# Editing a minibinder against a chagasin domain protein

The target is the proteinase inhibitor I42 chagasin domain-containing protein from Gemmatimonadota.

Target sequence: MRIRSFRPLPAATIATLLLVVACDDSPTAPGIEPQVINNTDAFSYQTSDLSNVTGSSDYTWQNTGTSAKVTHSSDAGATGTASLTIIDAGGVQVYSGSFATTGETVTSPSGAAGSWTIRVTYASYSNTQVNFAVIKE

Starting minibinder sequence: QQEQEQLRQIQRLLQQVAKQNPQMEQKVKQVLQQAQAKGGMSVDELMKLLLRVMRENYREQKRQRQQ

The two are predicted to dock like this:
Amino acid sequence: MRIRSFRPLPAATIATLLLVVACDDSPTAPGIEPQVINNTDAFSYQTSDLSNVTGSSDYTWQNTGTSAKVTHSSDAGATGTASLTIIDAGGVQVYSGSFATTGETVTSPSGAAGSWTIRVTYASYSNTQVNFAVIKE
Amino acid sequence: QQEQEQLRQIQRLLQQVAKQNPQMEQKVKQVLQQAQAKGGMSVDELMKLLLRVMRENYREQKRQRQQ
């Protein structure tokens, strides 16, 4: 009664097409070219001169600890919205916020160690600079 | 012990950022040397320094591309 394990044709074809599309060198939203450094336990992100940008970028970050210290900043005079969301290895959101104009450092609640997701989301966002760093706590 | 590991991780990020700009590498070296003479920097202070260095390095790289 176990014939359900053999369904190769449609899934294999779709997977091949996805590999072709994923041949770019940057996991960034269109129109944004941030400088990203993605080390185990330490992550940084810098960009500037954003003009009416809409999009979201996810970065997989290895965190061997259970929480994170986040430092972020942006210039004043922004229009639109920009946010940083951090999701732990268990799929639980442990941080969400916009970018502070005077710089801000915050420690996340505890989450599951492992592969975390760092998500940057822009909606019609214009600003002269945005940056942040995330460190294992 | 965890604070020392955090300081090492931030310093590694600083070095990676500064490596692409000789003027920035020297500025980072001077700031770190001055901090050691004063008894070091806290994790929060060093993280804020990292953000300033990243911003200046990015702006310099863009200026060079426009020339």

Every structure here is computed, and every change in binding is a prediction rather than a measurement.

## Helices 1 and 3 against the target's strands

Following E5→Q and Q16→L in helix 1 and N57→T in helix 3, the binder is predicted to hold the target less tightly than the starting design, our parent sequence for now. Q5 escapes the like charge of target D41 but gives up the salt bridge to target K136. L16 still rests on target I37 but cannot make glutamine's hydrogen bond to target N39, while position 57 only grazes the target either way. The lost polar contacts may be the cost, though the three edits cannot be separated.

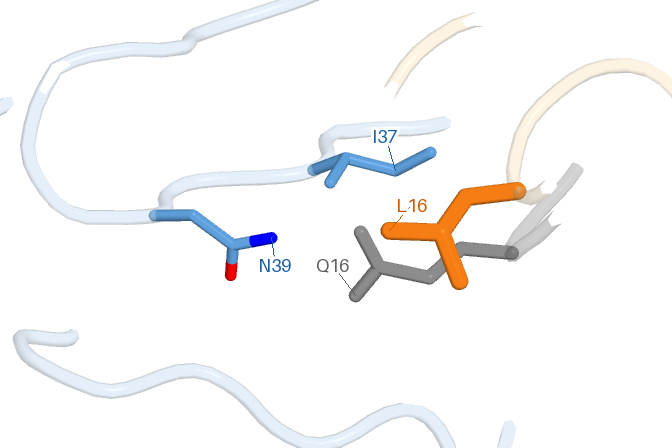
Q16→L beside target I37 and N39, with the old side chain gray, the new one orange and the target's residues blue. Each close-up shows one of several predicted models, with close polar atoms joined by dashes; the discussion ignores those that don't recur across predictions.

In the modelled complex, the helix 3 mutant with D44→N, M54→T and Y58→G binds far less favorably than the parent sequence. N44 loses the salt bridge to target K69, and T54 gains a hydrogen bond to target N131 but no longer reaches target S44. Y58 lies across target Q35, Q46, T47 and S48 and hydrogen-bonds to the backbone of target E33. Glycine has no side chain to replace that coverage, which plausibly contributes to the drop.

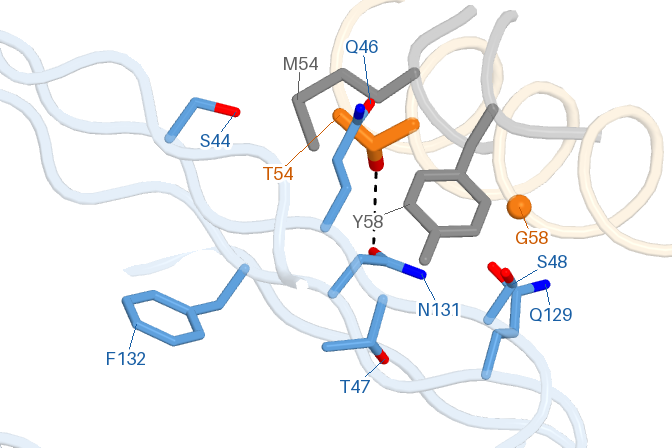
M54→T and Y58→G with target S44, Q46, T47, S48 and N131.

Predicted binding after M47→E, L51→A and Y58→H, all in helix 3, is sharply reduced. M47 spans target K69, T71, A133 and I135, whereas E47 keeps only K69, now with a salt bridge. A51 is too short for leucine's seat on target T71, H72, N131 and F132, and H58 trades the tyrosine's contacts for target Q129. The whole binder shifts, and I infer that a new ion pair cannot repay so much lost packing.

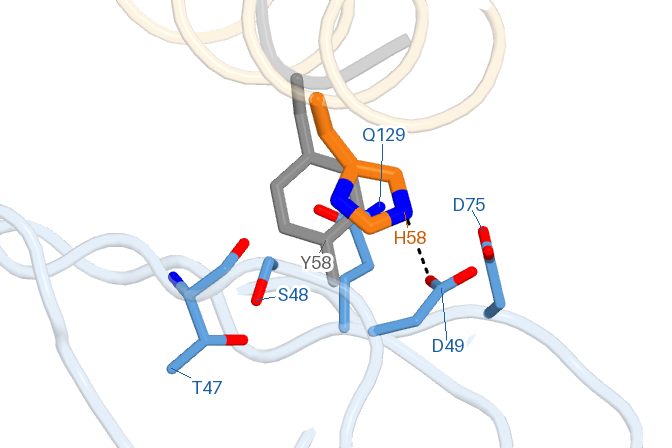
Y58→H near target T47, S48 and Q129, with the old binder laid onto the new pose.

The model suggests that Q9→E, L13→Y and D44→S leave affinity much lower than before. In helix 1, the loosely engaged Q9 becomes a glutamate paired with target K136, but binder E5 loses its own bridge to that lysine. The bulkier Y13 keeps target A42 and loses target I37, while S44 in helix 3 forfeits the bridge to target K69. The new charge seems only to replace an existing one, and no single edit can be blamed.

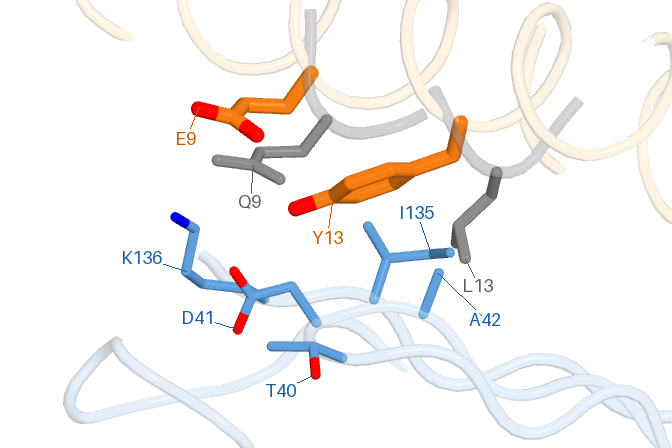
L13→Y and Q9→E near target D41, A42 and K136, with the old binder laid onto the new pose.

Following D44→E alone, the binder is expected to hold about as tightly as the parent sequence, so D44 stays. The longer acid still sits against target T105 but loses the salt bridge to target K69. That bridge therefore looks dispensable, and its loss is unlikely by itself to explain the large drops in the mutants carrying N44 or S44.

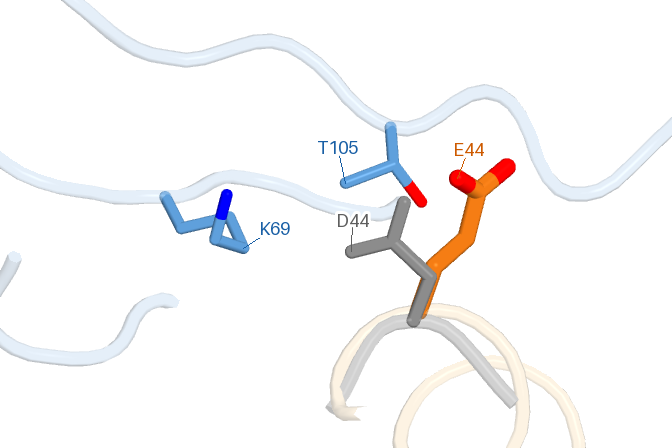
D44→E with target K69 and T105.

In the computed complex, the Q9→L mutant binds more favorably than the parent sequence. Glutamine at this helix 1 position merely brushes target T40, D41 and A42, whereas leucine settles against D41 and A42, where a target loop runs into a strand. A nonpolar side chain probably buries this surface without the cost of stripping water from an amide. L9 is carried forward in the new parent sequence.

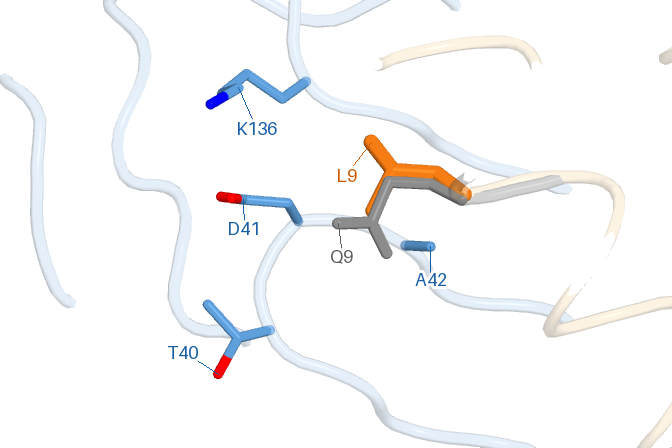
Q9→L with target T40, D41, A42 and K136.

## Along helix 3, and the loop after helix 1

Predicted binding after K62→R is essentially unchanged. Near the end of helix 3, K62 already pairs with target D49, and arginine keeps that partner while adding target E33. Binder Y58 also regains its hydrogen bond to the backbone of target E33. Salt bridges open to water often yield little net energy, which may be the case here. K62 stays.

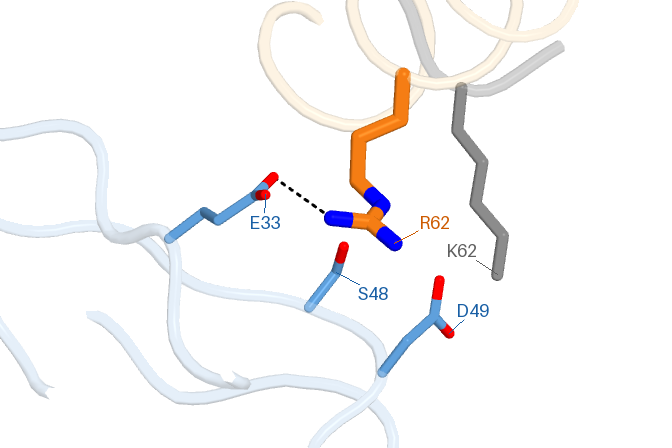
K62→R with target E33, S48 and D49.

The model suggests that Y58→I leaves affinity about where it was. Isoleucine keeps the tyrosine's packing against target Q46 and S48 and adds target Q129. Elsewhere, binder N57 gains a hydrogen bond to target Q46, while binder L51 and R55 lose backbone hydrogen bonds to the target. A branched aliphatic side chain can apparently stand in for the ring, but the parent sequence keeps Y58.

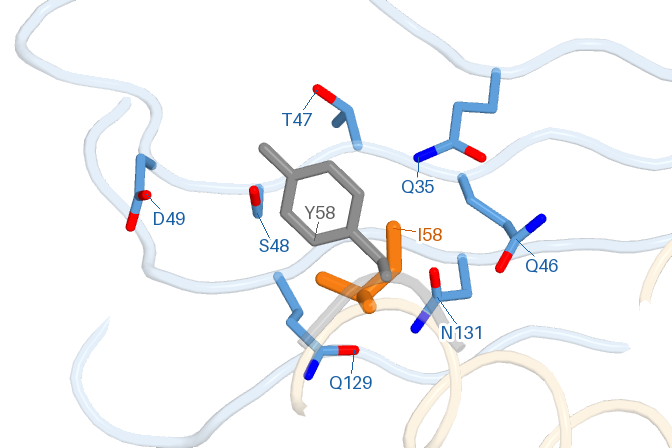
Y58→I with target Q46, S48 and Q129.

Following N21→R, L51→M and Y58→I together, the binder is predicted to hold less tightly. M51 covers the leucine's patch and adds target S73, but the backbone hydrogen bond to target N131 goes. I58 touches target S48 and Q129, this time without Q46. Position 21, in the loop after helix 1, has no lasting contact with either side chain. Since Y58→I is neutral alone, suspicion falls on the other two edits or on the combination.

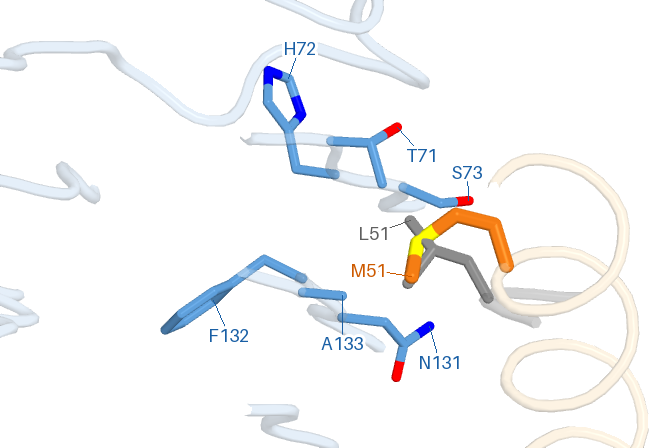
L51→M with target T71, H72, S73, N131, F132 and A133.

In the modelled complex, the M47→Y mutant binds less favorably than the parent sequence. Tyrosine still meets target K69, T71 and I135 but loses target A133, and binder V43 comes away from target K69. Contacts along helix 1 rearrange as well. My reading is that flexible methionine can reach down to the small alanine between larger neighbors, where a rigid ring fits poorly.

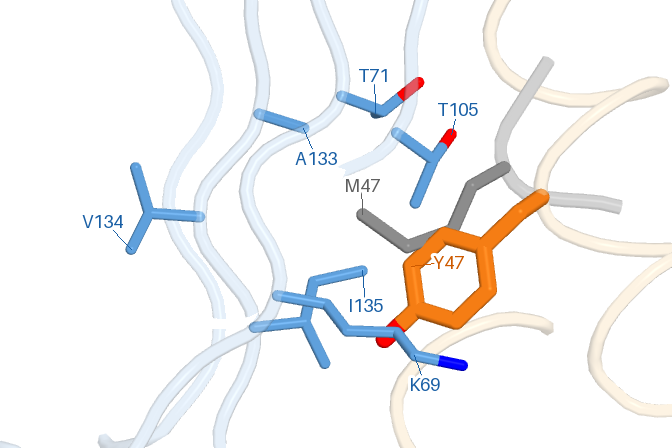
M47→Y with target K69, T71, A133 and I135.

## The N-terminus and the margins of the helix 3 face

Predicted binding after Q2→K is about the same. At the start of helix 1, glutamine only skims target E137, and lysine lies more closely against it. The charges are complementary, yet no salt bridge appears, and a contact at a helix end may be too mobile to matter much. Q2 stays.

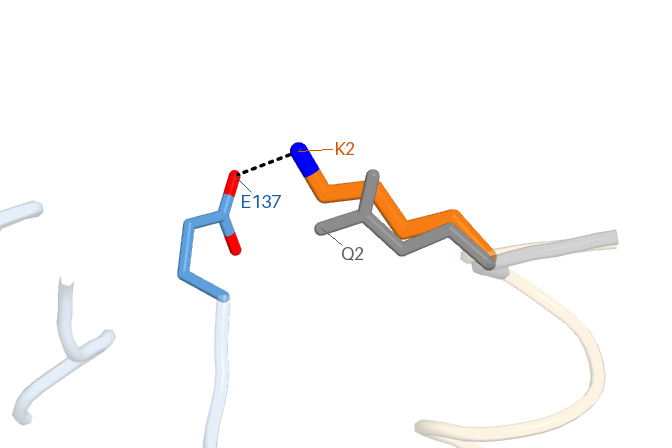
Q2→K beside target E137.

The model suggests that K48→L in helix 3 makes little difference to affinity. Lysine has only glancing contact with target T71 and T105, while leucine rests on target T71 and G103. However, the neighboring binder residue M47 loses target K69, so the new packing may simply be offset. The edit is not kept.

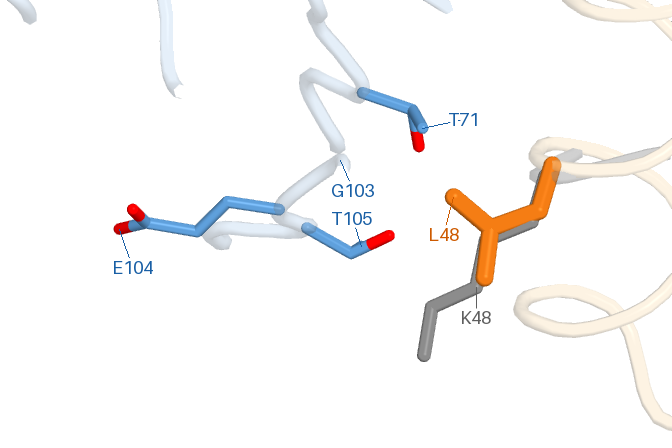
K48→L with target T71, G103, E104 and T105.

Following Y58→F, the binder is expected to hold about as tightly as the parent sequence, which is retained. Phenylalanine lies against target Q46 and S48 just as tyrosine does. Removing only the hydroxyl is a clean comparison, and together with the isoleucine result it suggests that this helix 3 position contributes mainly through nonpolar bulk.

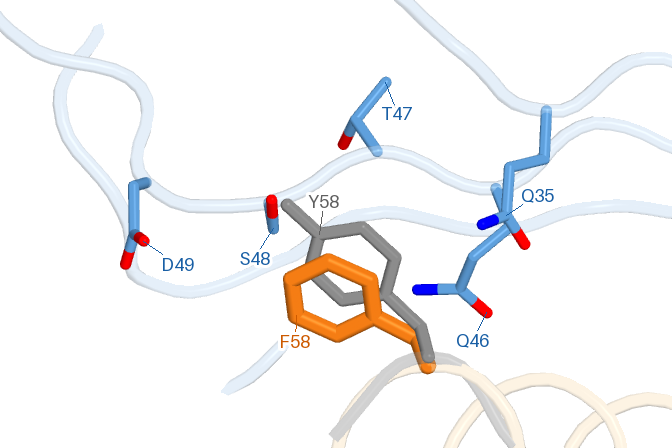
Y58→F with target Q35, Q46, T47 and S48.

In the computed complex, the mutant with Q1→S, R12→Q and Y58→I binds more favorably than the parent sequence, and all three edits are carried forward. I58 again adds target Q129 to Q46 and S48, and binder M54 gains a backbone hydrogen bond to target Q46. The N-terminal residue has no persistent contact before or after, and position 12 in helix 1 loses only a faint touch on target N39. Because Y58→I is neutral alone, the gain seems to need at least one of its companions, but the contacts do not show why.

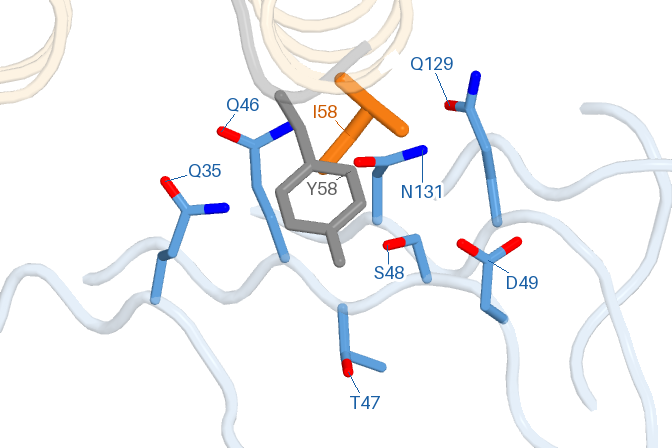
Y58→I with target Q46, S48, Q129 and N131.

## Helix 3 and positions off the binding face

Predicted binding after Q11→K, N21→R and D44→E is reduced relative to the new parent sequence. Neither position 11 in helix 1 nor position 21 in the loop engages the target before or after. E44 loses both of the aspartate's partners, target K69 and T105. That could contribute, but D44→E alone is tolerated in the starting design, so the edits outside the interface are also suspects.

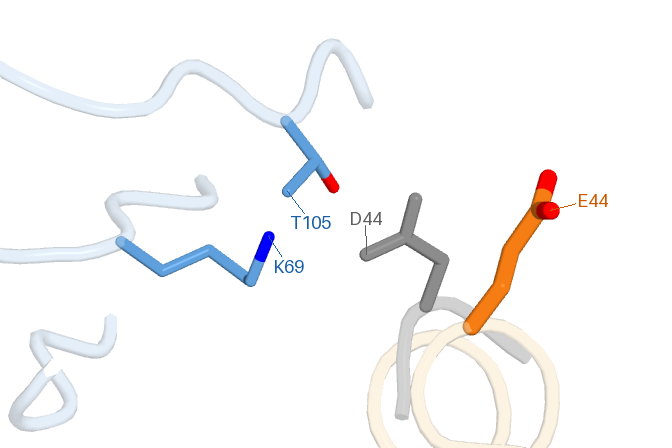
D44→E near target K69 and T105.

The model suggests that L51→M alone leaves affinity roughly where it was, and L51 stays. Methionine keeps the leucine's contacts with target T71, H72, S73, N131 and F132 and adds target A133. The patch seems to accept either sizable aliphatic side chain. With both L51→M and Y58→I neutral singly, N21→R becomes the likeliest liability in the earlier mutant that combines all three.

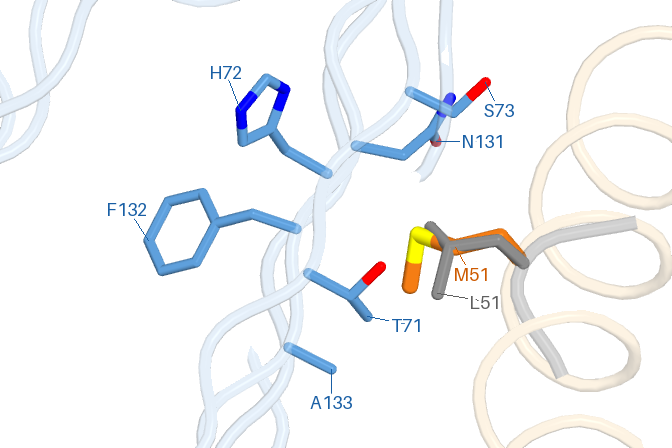
L51→M against target T71, H72, S73, N131, F132 and A133.

Following N21→R in the loop and E25→M and Q26→E in helix 2, the binder is predicted to hold far less tightly than the parent sequence. None of these positions has a stable contact with the target before or after. Packing changes at a distance, with binder Q6 leaving target I135 and binder L9 moving there from target A42. An effect on the binder's own fold is possible, but the contacts do not account for so large a drop.

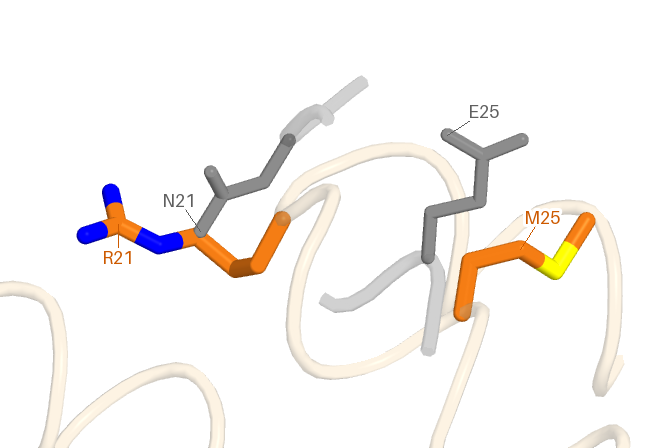
N21→R and E25→M, with no target residue close enough to be drawn.

In the modelled complex, the single N21→R mutant binds less favorably than the parent sequence. Arginine, like asparagine, finds no lasting partner on the target, yet binder Q6, L9 and D44 lose their packing against target I135, A42 and T105, respectively. Asparagine often suits the backbone geometry at the exit of a helix, so replacing it may disturb how the helices sit together. This is an inference, but it fits the predicted decline of every mutant carrying R21.

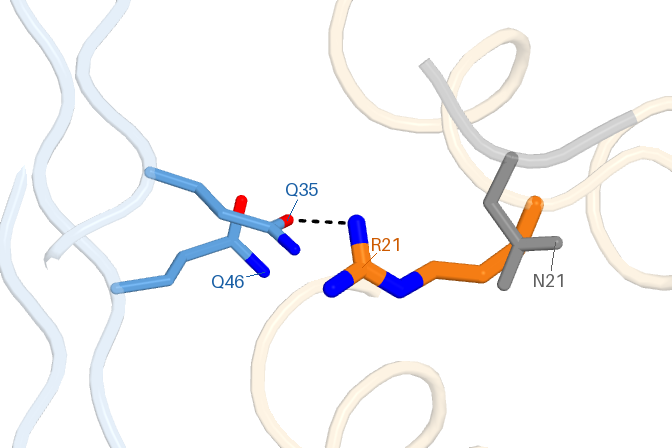
N21→R with target Q35 and Q46.

## The whole interface

The best design of the run carries Q1→S, Q9→L, R12→Q and Y58→I. It is predicted to bind better than the starting design, and its interface is modelled with confidence.

Final sequence: SQEQEQLRLIQQLLQQVAKQNPQMEQKVKQVLQQAQAKGGMSVDELMKLLLRVMRENIREQKRQRQQ

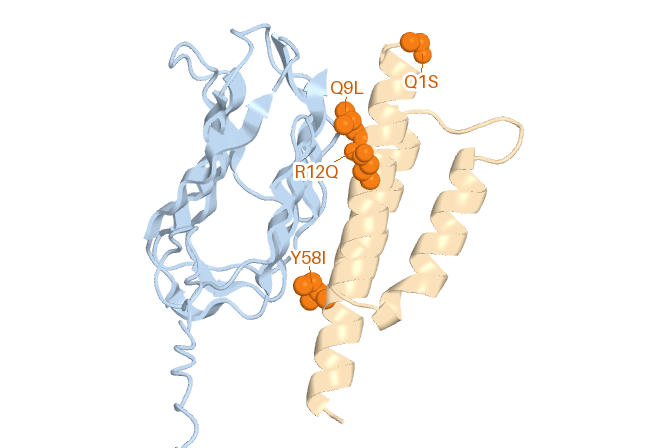
The final complex, with the target pale blue, the binder pale orange and the side chains that differ from the start shown as orange spheres.

The predictions favor two helices that lay nonpolar side chains across the target's strands. On helix 1, binder L9 covers target D41, A42 and K136, binder I10 meets target I135, and binder L13 lies on target I37, A42, F43 and S44. Leucine at position 9 is the only edit that improves predicted binding on its own.

On helix 3, they favor a flexible methionine at position 47, over target T71, A133 and I135. Position 51 takes leucine or methionine, M54 rests on target S44 and Q46, and position 58 accepts tyrosine, phenylalanine or isoleucine against target Q46 and S48.

Polar contacts surround this packing: binder E5 with target K136, binder Q16 with target N39, binder R55 with target D75, and binder K62 and R65 with target D49. Their individual worth is not established. Adding a salt bridge at position 62 or losing the one at position 44 changes little in the predictions.

The clearest things to avoid are tyrosine at binder position 47 and arginine in place of the loop's N21. Cutting positions 51 and 58 down to alanine and glycine, or putting an acid at 47, also looks unfavorable, although those edits appear only in combinations. Overall, the predictions favor well-fitted nonpolar packing over added charge pairs, with the asparagine after helix 1 left in place.